Mutating a minibinder against a LuxR family regulator

The target was a two-component transcriptional regulator of the LuxR family.

Target sequence: MLSALIVEDHEESRDWLAGLLEEAFPDIVVESVGTLAGAEAILSVRSFSLALVDISLPDGCGVDLVKSLNRSAQETYVVMATIHDDDGHLFAALQAGAHGYLLKDQPRARLRSQLQGIARGEPPLSPSVARRMLRHFRRMESSAEEVPDLSERETEVLRLLARGFTRTDIAGALGIAASTVATYTKSIYRKLGVSGRAEAALQAARLGVVNSDH

Starting binder: RRRAARLRRRYRRLQREFERARRKRNPGKMAKVIRRFLRFLKKNDLFDAEPWISLFDRFLKNARRRGLGFNYLRIFFLIFGSEFYQFLFEKDQ

Here is the predicted structure of the unmutated complex.
Amino acid sequence: MLSALIVEDHEESRDWLAGLLEEAFPDIVVESVGTLAGAEAILSVRSFSLALVDISLPDGCGVDLVKSLNRSAQETYVVMATIHDDDGHLFAALQAGAHGYLLKDQPRARLRSQLQGIARGEPPLSPSVARRMLRHFRRMESSAEEVPDLSERETEVLRLLARGFTRTDIAGALGIAASTVATYTKSIYRKLGVSGRAEAALQAARLGVVNSDH
Amino acid sequence: RRRAARLRRRYRRLQREFERARRKRNPGKMAKVIRRFLRFLKKNDLFDAEPWISLFDRFLKNARRRGLGFNYLRIFFLIFGSEFYQFLFEKDQ
């Protein structure tokens, strides 16, 4: 059974969104709550196939709920439905695991069509949001030139060192001798200007070599 | 109209492969699926995909130094899927 949770603090907006979902999915069962705490409470006893989550809630930020849902064993399809179109909220929501981001100020027919498109595999992403994400990636790639000149293998070893892997574990993971890992480690320390693992891990974090999402 | 349905079916296949790799938390496979999607877009002349191929190739090259970002790969697939469907709707209109 298709079921949806709406998390939105204004009663009129909750009713408006419920109507929109029922138009897009005629047999959908819709529940709505007005607060982050209310959402956490209902999620403790029920699961949903879809969630529409507003960013600004009276008791917190809807992005935190997205993080909780993404860590759940149950696969809830989470779409932000909000008036916020600034880059900070946009990036935070998508990085937290949101499957889409819809601006509520778009025409109702467009929002209905985007929701209906979920069943067809269409990402529920407003066009302006997609363009802003593309600009973000372009900026990110233009600034990447300032990393030290580590070889591909040195970068792999540094990443594993920064994550706490032992020399033996790194050797096993990369299929090389432990003595070869030691040689790479010495080269990495020299190139970064550090004297040990703790300093190397700090440099890896500052240079963006370590994946921040794990 | 028949072309659009065929293109949509191939996209759905790529989407299923991407979701499988995501569930297994396999960023290498996720990146491979994205590259196949971009080649699919270019081969079918849906729009000028070359700037997007260049952007993604630079991202992958630099990701070796930063680590392959699981959520960034997911976001790339969302963006390219959104542009694919926007283009299909414009052509079907």

All structures and outcomes here came from computational predictions of the interface, not from measurements.

For binding the target, the first candidate, Y72T+E83L, was predicted to be beneficial. In binder helix 4, T72 kept the tyrosine's contact with target F137 but lost its hydrogen bond to Q95. E83 had only grazed target A130, whereas leucine lay against P127, A130 and R131, so added nonpolar contact may have outweighed that loss. This became the reference, the design carried forward.

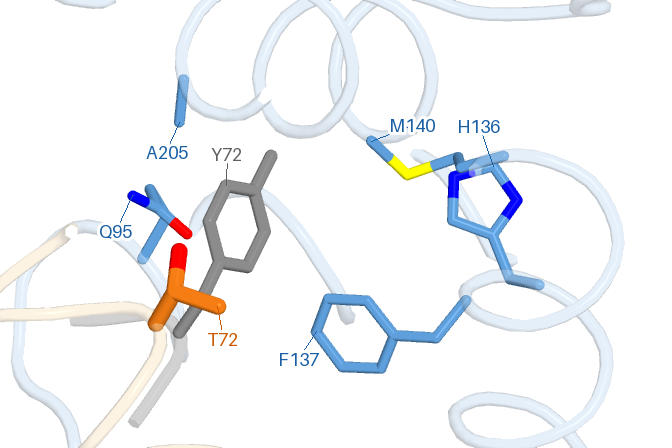
Y72T near target Q95 and F137, with the old side chain gray, the new one orange and target residues blue. In every panel, a dashed line is a polar contact in that particular model; the text counts only contacts that most of the models share.

N71Q+I79V+S82V came out ahead of the reference in the modelling and replaced it. At 82, valine traded a hydrogen bond to the target's L125 backbone for contact with P123, L125, P127 and A130, a nonpolar patch that plausibly suited it better than serine. Along the same helix, the shorter V79 no longer reached target F137, and the hydrogen bond from 71 moved from target Q95 to N70.

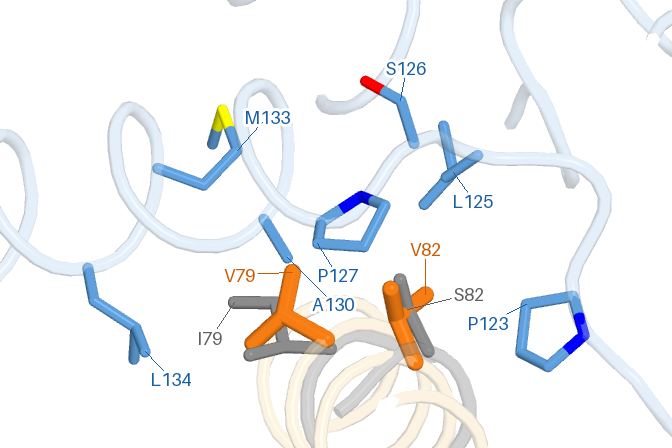
S82V and I79V among target P123, L125, P127, A130, M133 and L134.

R12Q+Q15R seemed to leave predicted affinity intact, and the reference stayed. In binder helix 1, Q12 preserved the hydrogen bond to the target's R120 backbone, while R15 rested against target G121 without the former bond.

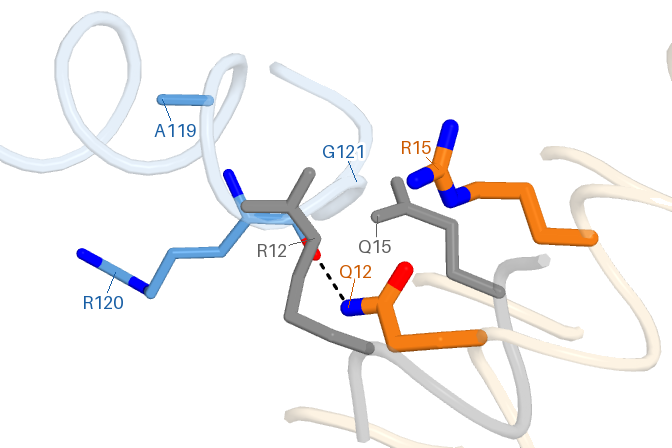
R12Q and Q15R beside target R120 and G121.

R22K+Q71I+R74S was strongly detrimental to computed binding. Binder R74 had hydrogen-bonded to the backbone of target L94 and A98, which serine was presumably too short to reach. K22 lost the salt bridge to target E75, and I71 the hydrogen bond to target N70. With these polar links removed together, none could take the blame alone.

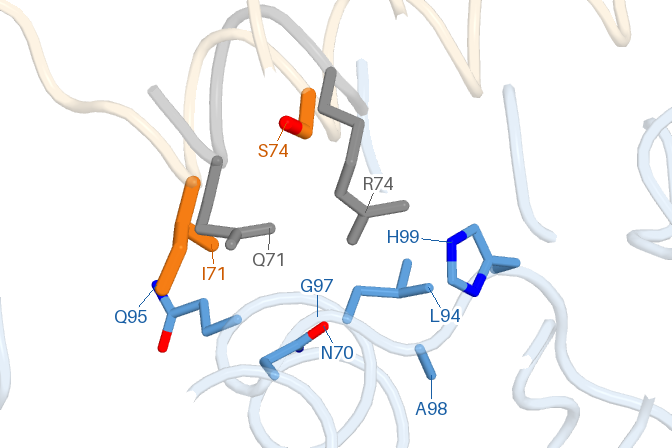
Q71I and R74S near target N70, L94, Q95 and A98.

W52E+Y85F+Q86E was predicted to beat the reference and took its place. In binder helix 3, W52 had leaned on target L134 and R138, and glutamate instead formed a salt bridge with R138. E86 turned a hydrogen bond with target R131 into a salt bridge. F85 gave up the bond to the target's R120 backbone but still covered G121, E122 and P123. Charge pairing with the arginines was a likely source of the gain.

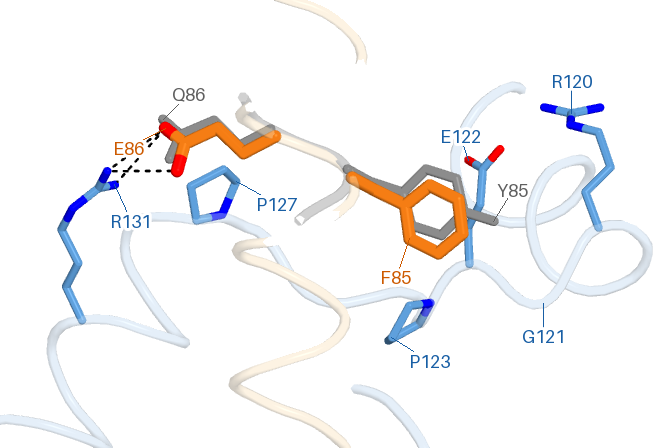
Y85F and Q86E with target R120, E122, P123 and R131.

E19L+F59L+V79L appeared to diminish modelled affinity. Position 19 had no lasting target contact either way, and 59 still touched target E141. L79 added target F137 to the valine's contacts with A130, M133 and L134, but binder R66 lost its salt bridge to target E141. The extra reach did not translate into a better interface overall.

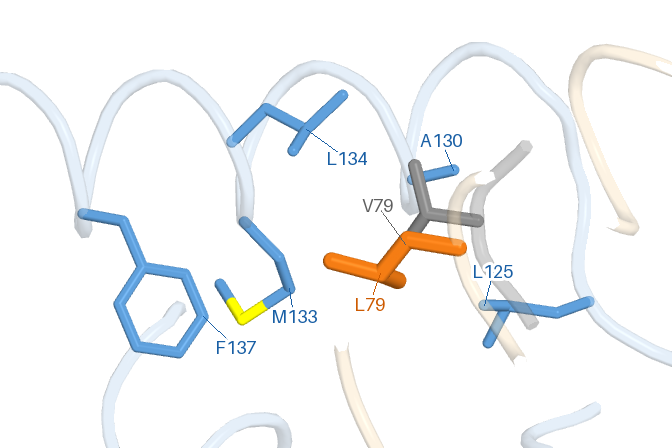
V79L facing target A130, M133, L134 and F137.

As far as predicted binding went, Y11F+I75T was neutral and was not kept. F11 lacked the hydroxyl that had bonded to the target's G121 backbone. T75 stayed against target L94 and F137 and gained a hydrogen bond to Q95, so the changes may have offset each other.

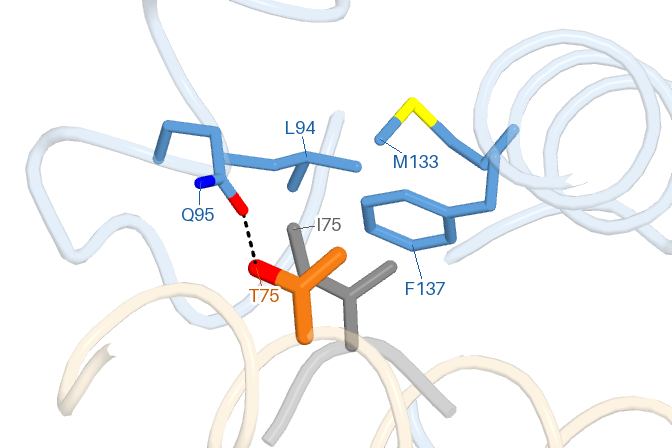
I75T beside target L94, Q95 and F137.

R8Y+L55H+I75T fell behind the reference in the predictions. Y8 exchanged a salt bridge with target E122 for a hydrogen bond to the R120 backbone, and T75 again bonded to target Q95. In helix 3, L55 had spanned target F137, R138 and E141. Histidine bonded to E141 but left F137, while binder N62 lost its own bond to E141, possibly a poor trade.

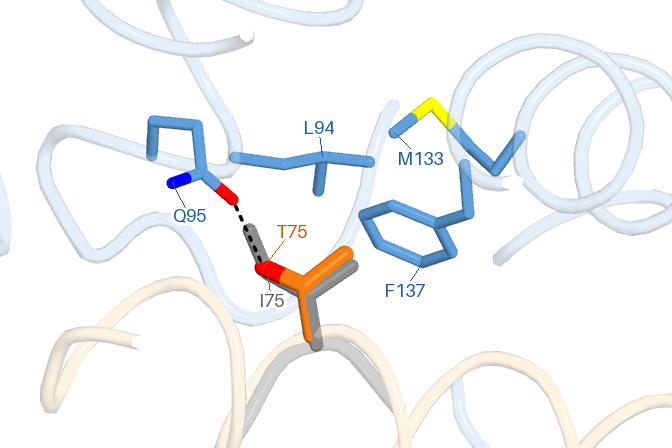
I75T with target L94, Q95, M133 and F137.

R12Q+F59L+V79L looked to lower computed affinity. Q12 lost the backbone bond to target R120, L59 remained against target E141, and L79 again reached target F137. A repeated setback cast suspicion on the shared leucine pair, although the contacts did not show why it should hurt.

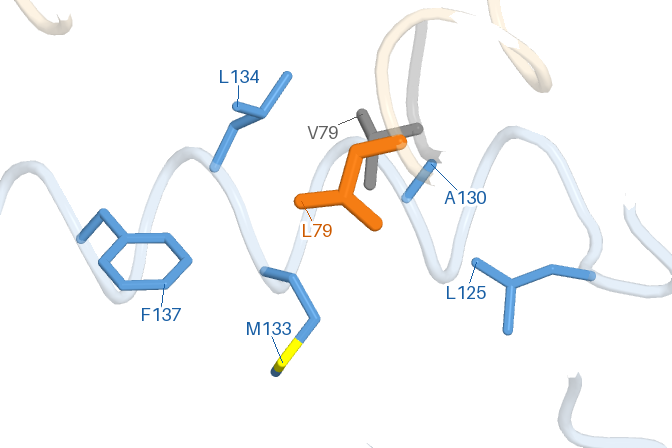
V79L near target M133, L134 and F137.

R22Q+E86T+F89L was neutral for modelled binding, leaving the reference unchanged. The binder gave up salt bridges to target E75 and R131, along with the contact between its F89 and target E122. The contacts did not explain this tolerance, but it suggested that those interactions were dispensable here.

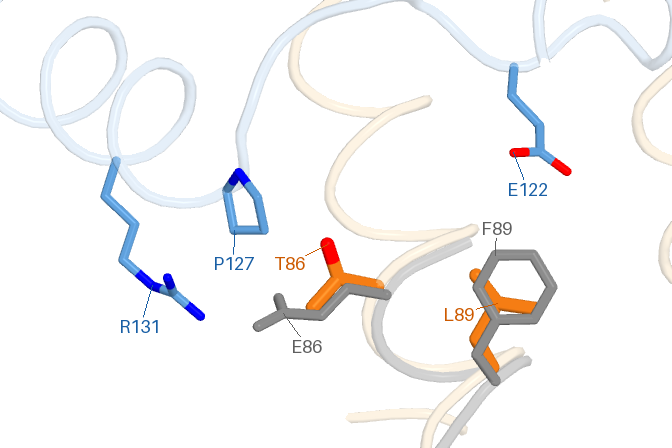
E86T and F89L near target E122, P127 and R131.

L55H+V79L was predicted to trail the reference. H55 hydrogen-bonded to target R138 and E141 but withdrew from F137, and the bond from binder N62 to E141 disappeared again. Binder L79 and F56 both picked up contact with target F137, apparently without making up the difference.

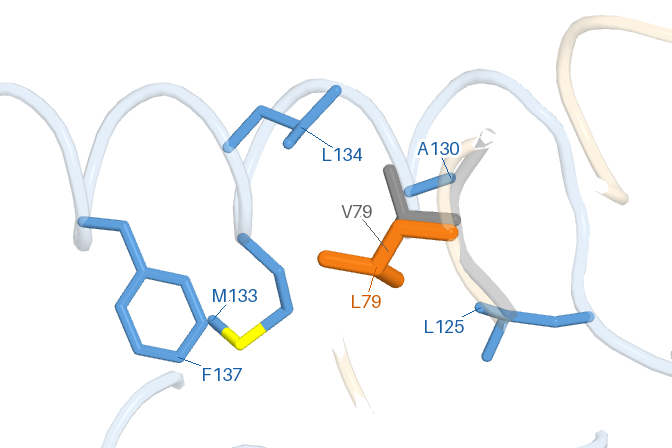
V79L with target L125, A130, M133, L134 and F137.

R12Q+L55H seemed to weaken predicted affinity. Q12 only brushed target R120, while H55 once more bonded to target E141, with its F137 contact and the bond from binder N62 both gone. Since R12Q had been tolerated in an earlier combination, histidine was the likelier cause.

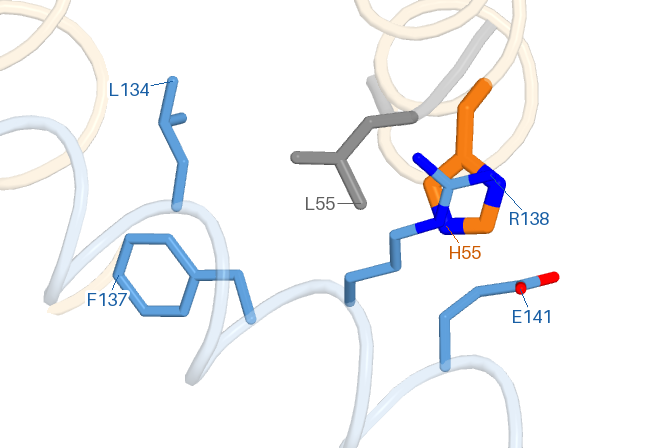
L55H beside target F137, R138 and E141.

In terms of computed binding, E52D+F59E+L83Y was severely detrimental. D52 retained the salt bridge to target R138, and Y83 lay against target R131 and L134, where leucine had by then made little contact. E59, however, put an acid where phenylalanine had rested on target E141, and hardly touched it. Charge repulsion was a reasonable inference, and binder N62 also lost its bond to E141.

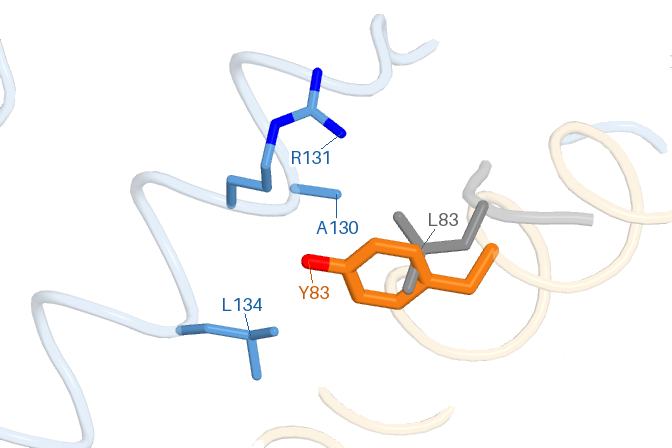
L83Y near target A130, R131 and L134.

F59L+I75T finished behind the reference in the modelling. L59 touched target F137 as well as E141, and T75 bonded to target Q95. Around E141, binder R58 gained a salt bridge, but N62 and R66 lost their links. As I75T had been part of a neutral candidate, this pointed toward the loss of the aromatic ring at 59.

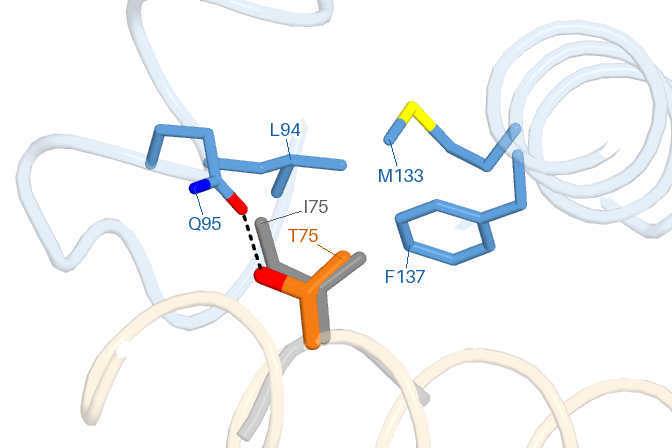
I75T among target L94, Q95, M133 and F137.

L55V+V79T+L83Q appeared to cut predicted affinity sharply. The shorter V55 lost target F137 and R138, the polar T79 lost target M133, and Q83 settled against target L134. Thinner nonpolar coverage of this target helix probably contributed, and binder R12 and N62 lost hydrogen bonds too.

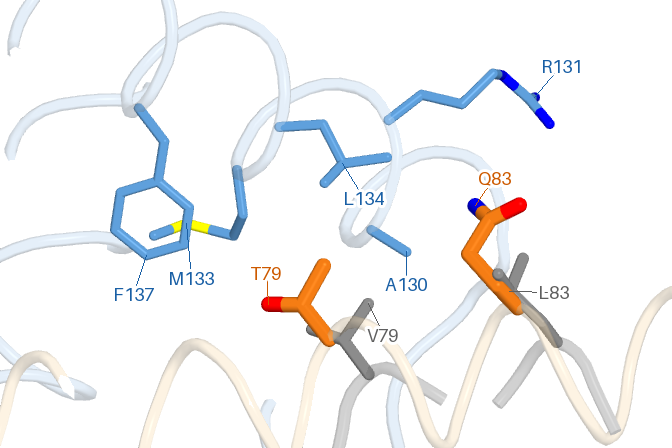
V79T and L83Q facing target A130, R131, M133 and L134.

For target binding, R12Q+Q15L+Q71E was computed to be neutral and was not adopted. Q12 held the backbone bond to target R120, L15 touched target G121 without bonding, and E71 swapped contact with target Q95 for a hydrogen bond to N70. These positions seemed fairly permissive.

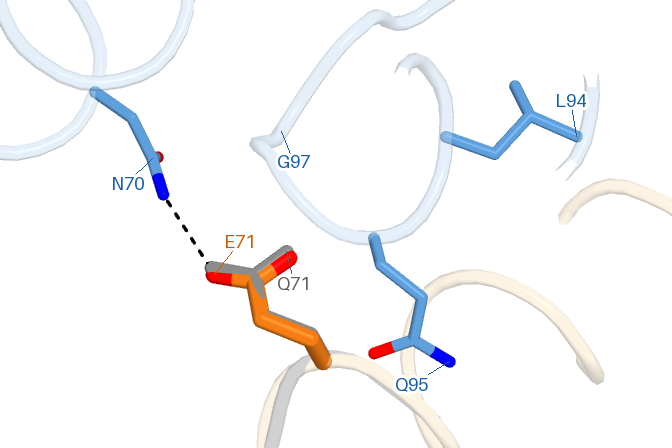
Q71E near target N70 and Q95, with the old binder laid onto the new pose.

E52Q+L55I+R66Q was predicted to fall short of the reference. The glutamines removed salt bridges to target R138 and E141, and I55 kept R138 but lost F137 and E141. A new salt bridge from binder R58 to E141 apparently could not compensate.

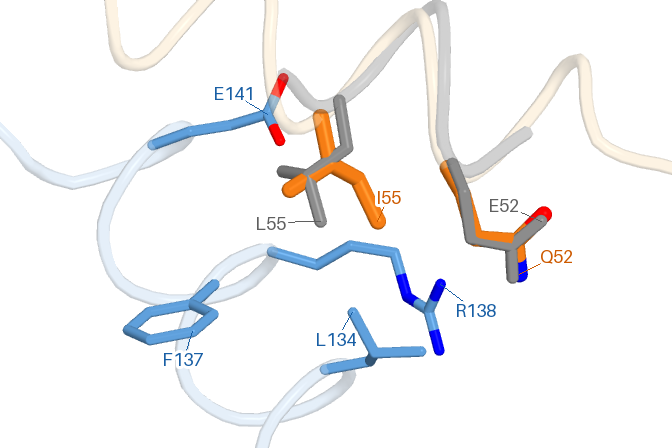
L55I and E52Q near target L134, F137, R138 and E141.

The best design overall was therefore the fifth candidate, which carried W52E+N71Q+Y72T+I79V+S82V+E83L+Y85F+Q86E and was predicted to bind far better than the start.

Final binder: RRRAARLRRRYRRLQREFERARRKRNPGKMAKVIRRFLRFLKKNDLFDAEPEISLFDRFLKNARRRGLGFQTLRIFFLVFGVLFFEFLFEKDQ

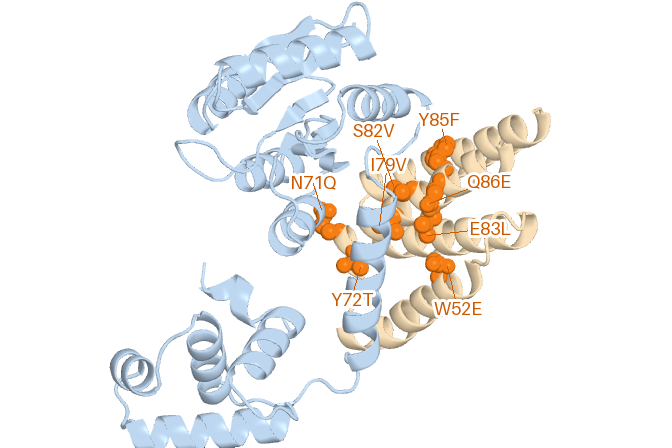
The final complex, with the target pale blue, the binder pale orange and side chains that differ from the start as orange spheres.

Since mutations always came in groups, preferences at single positions remained inferences. The predictions favored a mostly nonpolar face on binder helix 4, with I75, F76, L78, V79, V82 and F85 covering target L94, P123, L125, A130, M133, L134 and F137. Compact valines suited 79 and 82, threonine was tolerated at 75, and the long R74 supplied hydrogen bonds to the target backbone.

On binder helix 3, they favored leucine at 55 and phenylalanine at 59, flanked by an acid at 52 for target R138 and by N62 and R66 for target E141. Binder positions 11, 12, 15, 22, 86 and 89 looked more forgiving. The mutations to avoid were those found only in candidates with weaker predicted binding, especially serine at 74, glutamate or leucine at 59, histidine or a beta-branched residue at 55, and leucine or threonine at 79.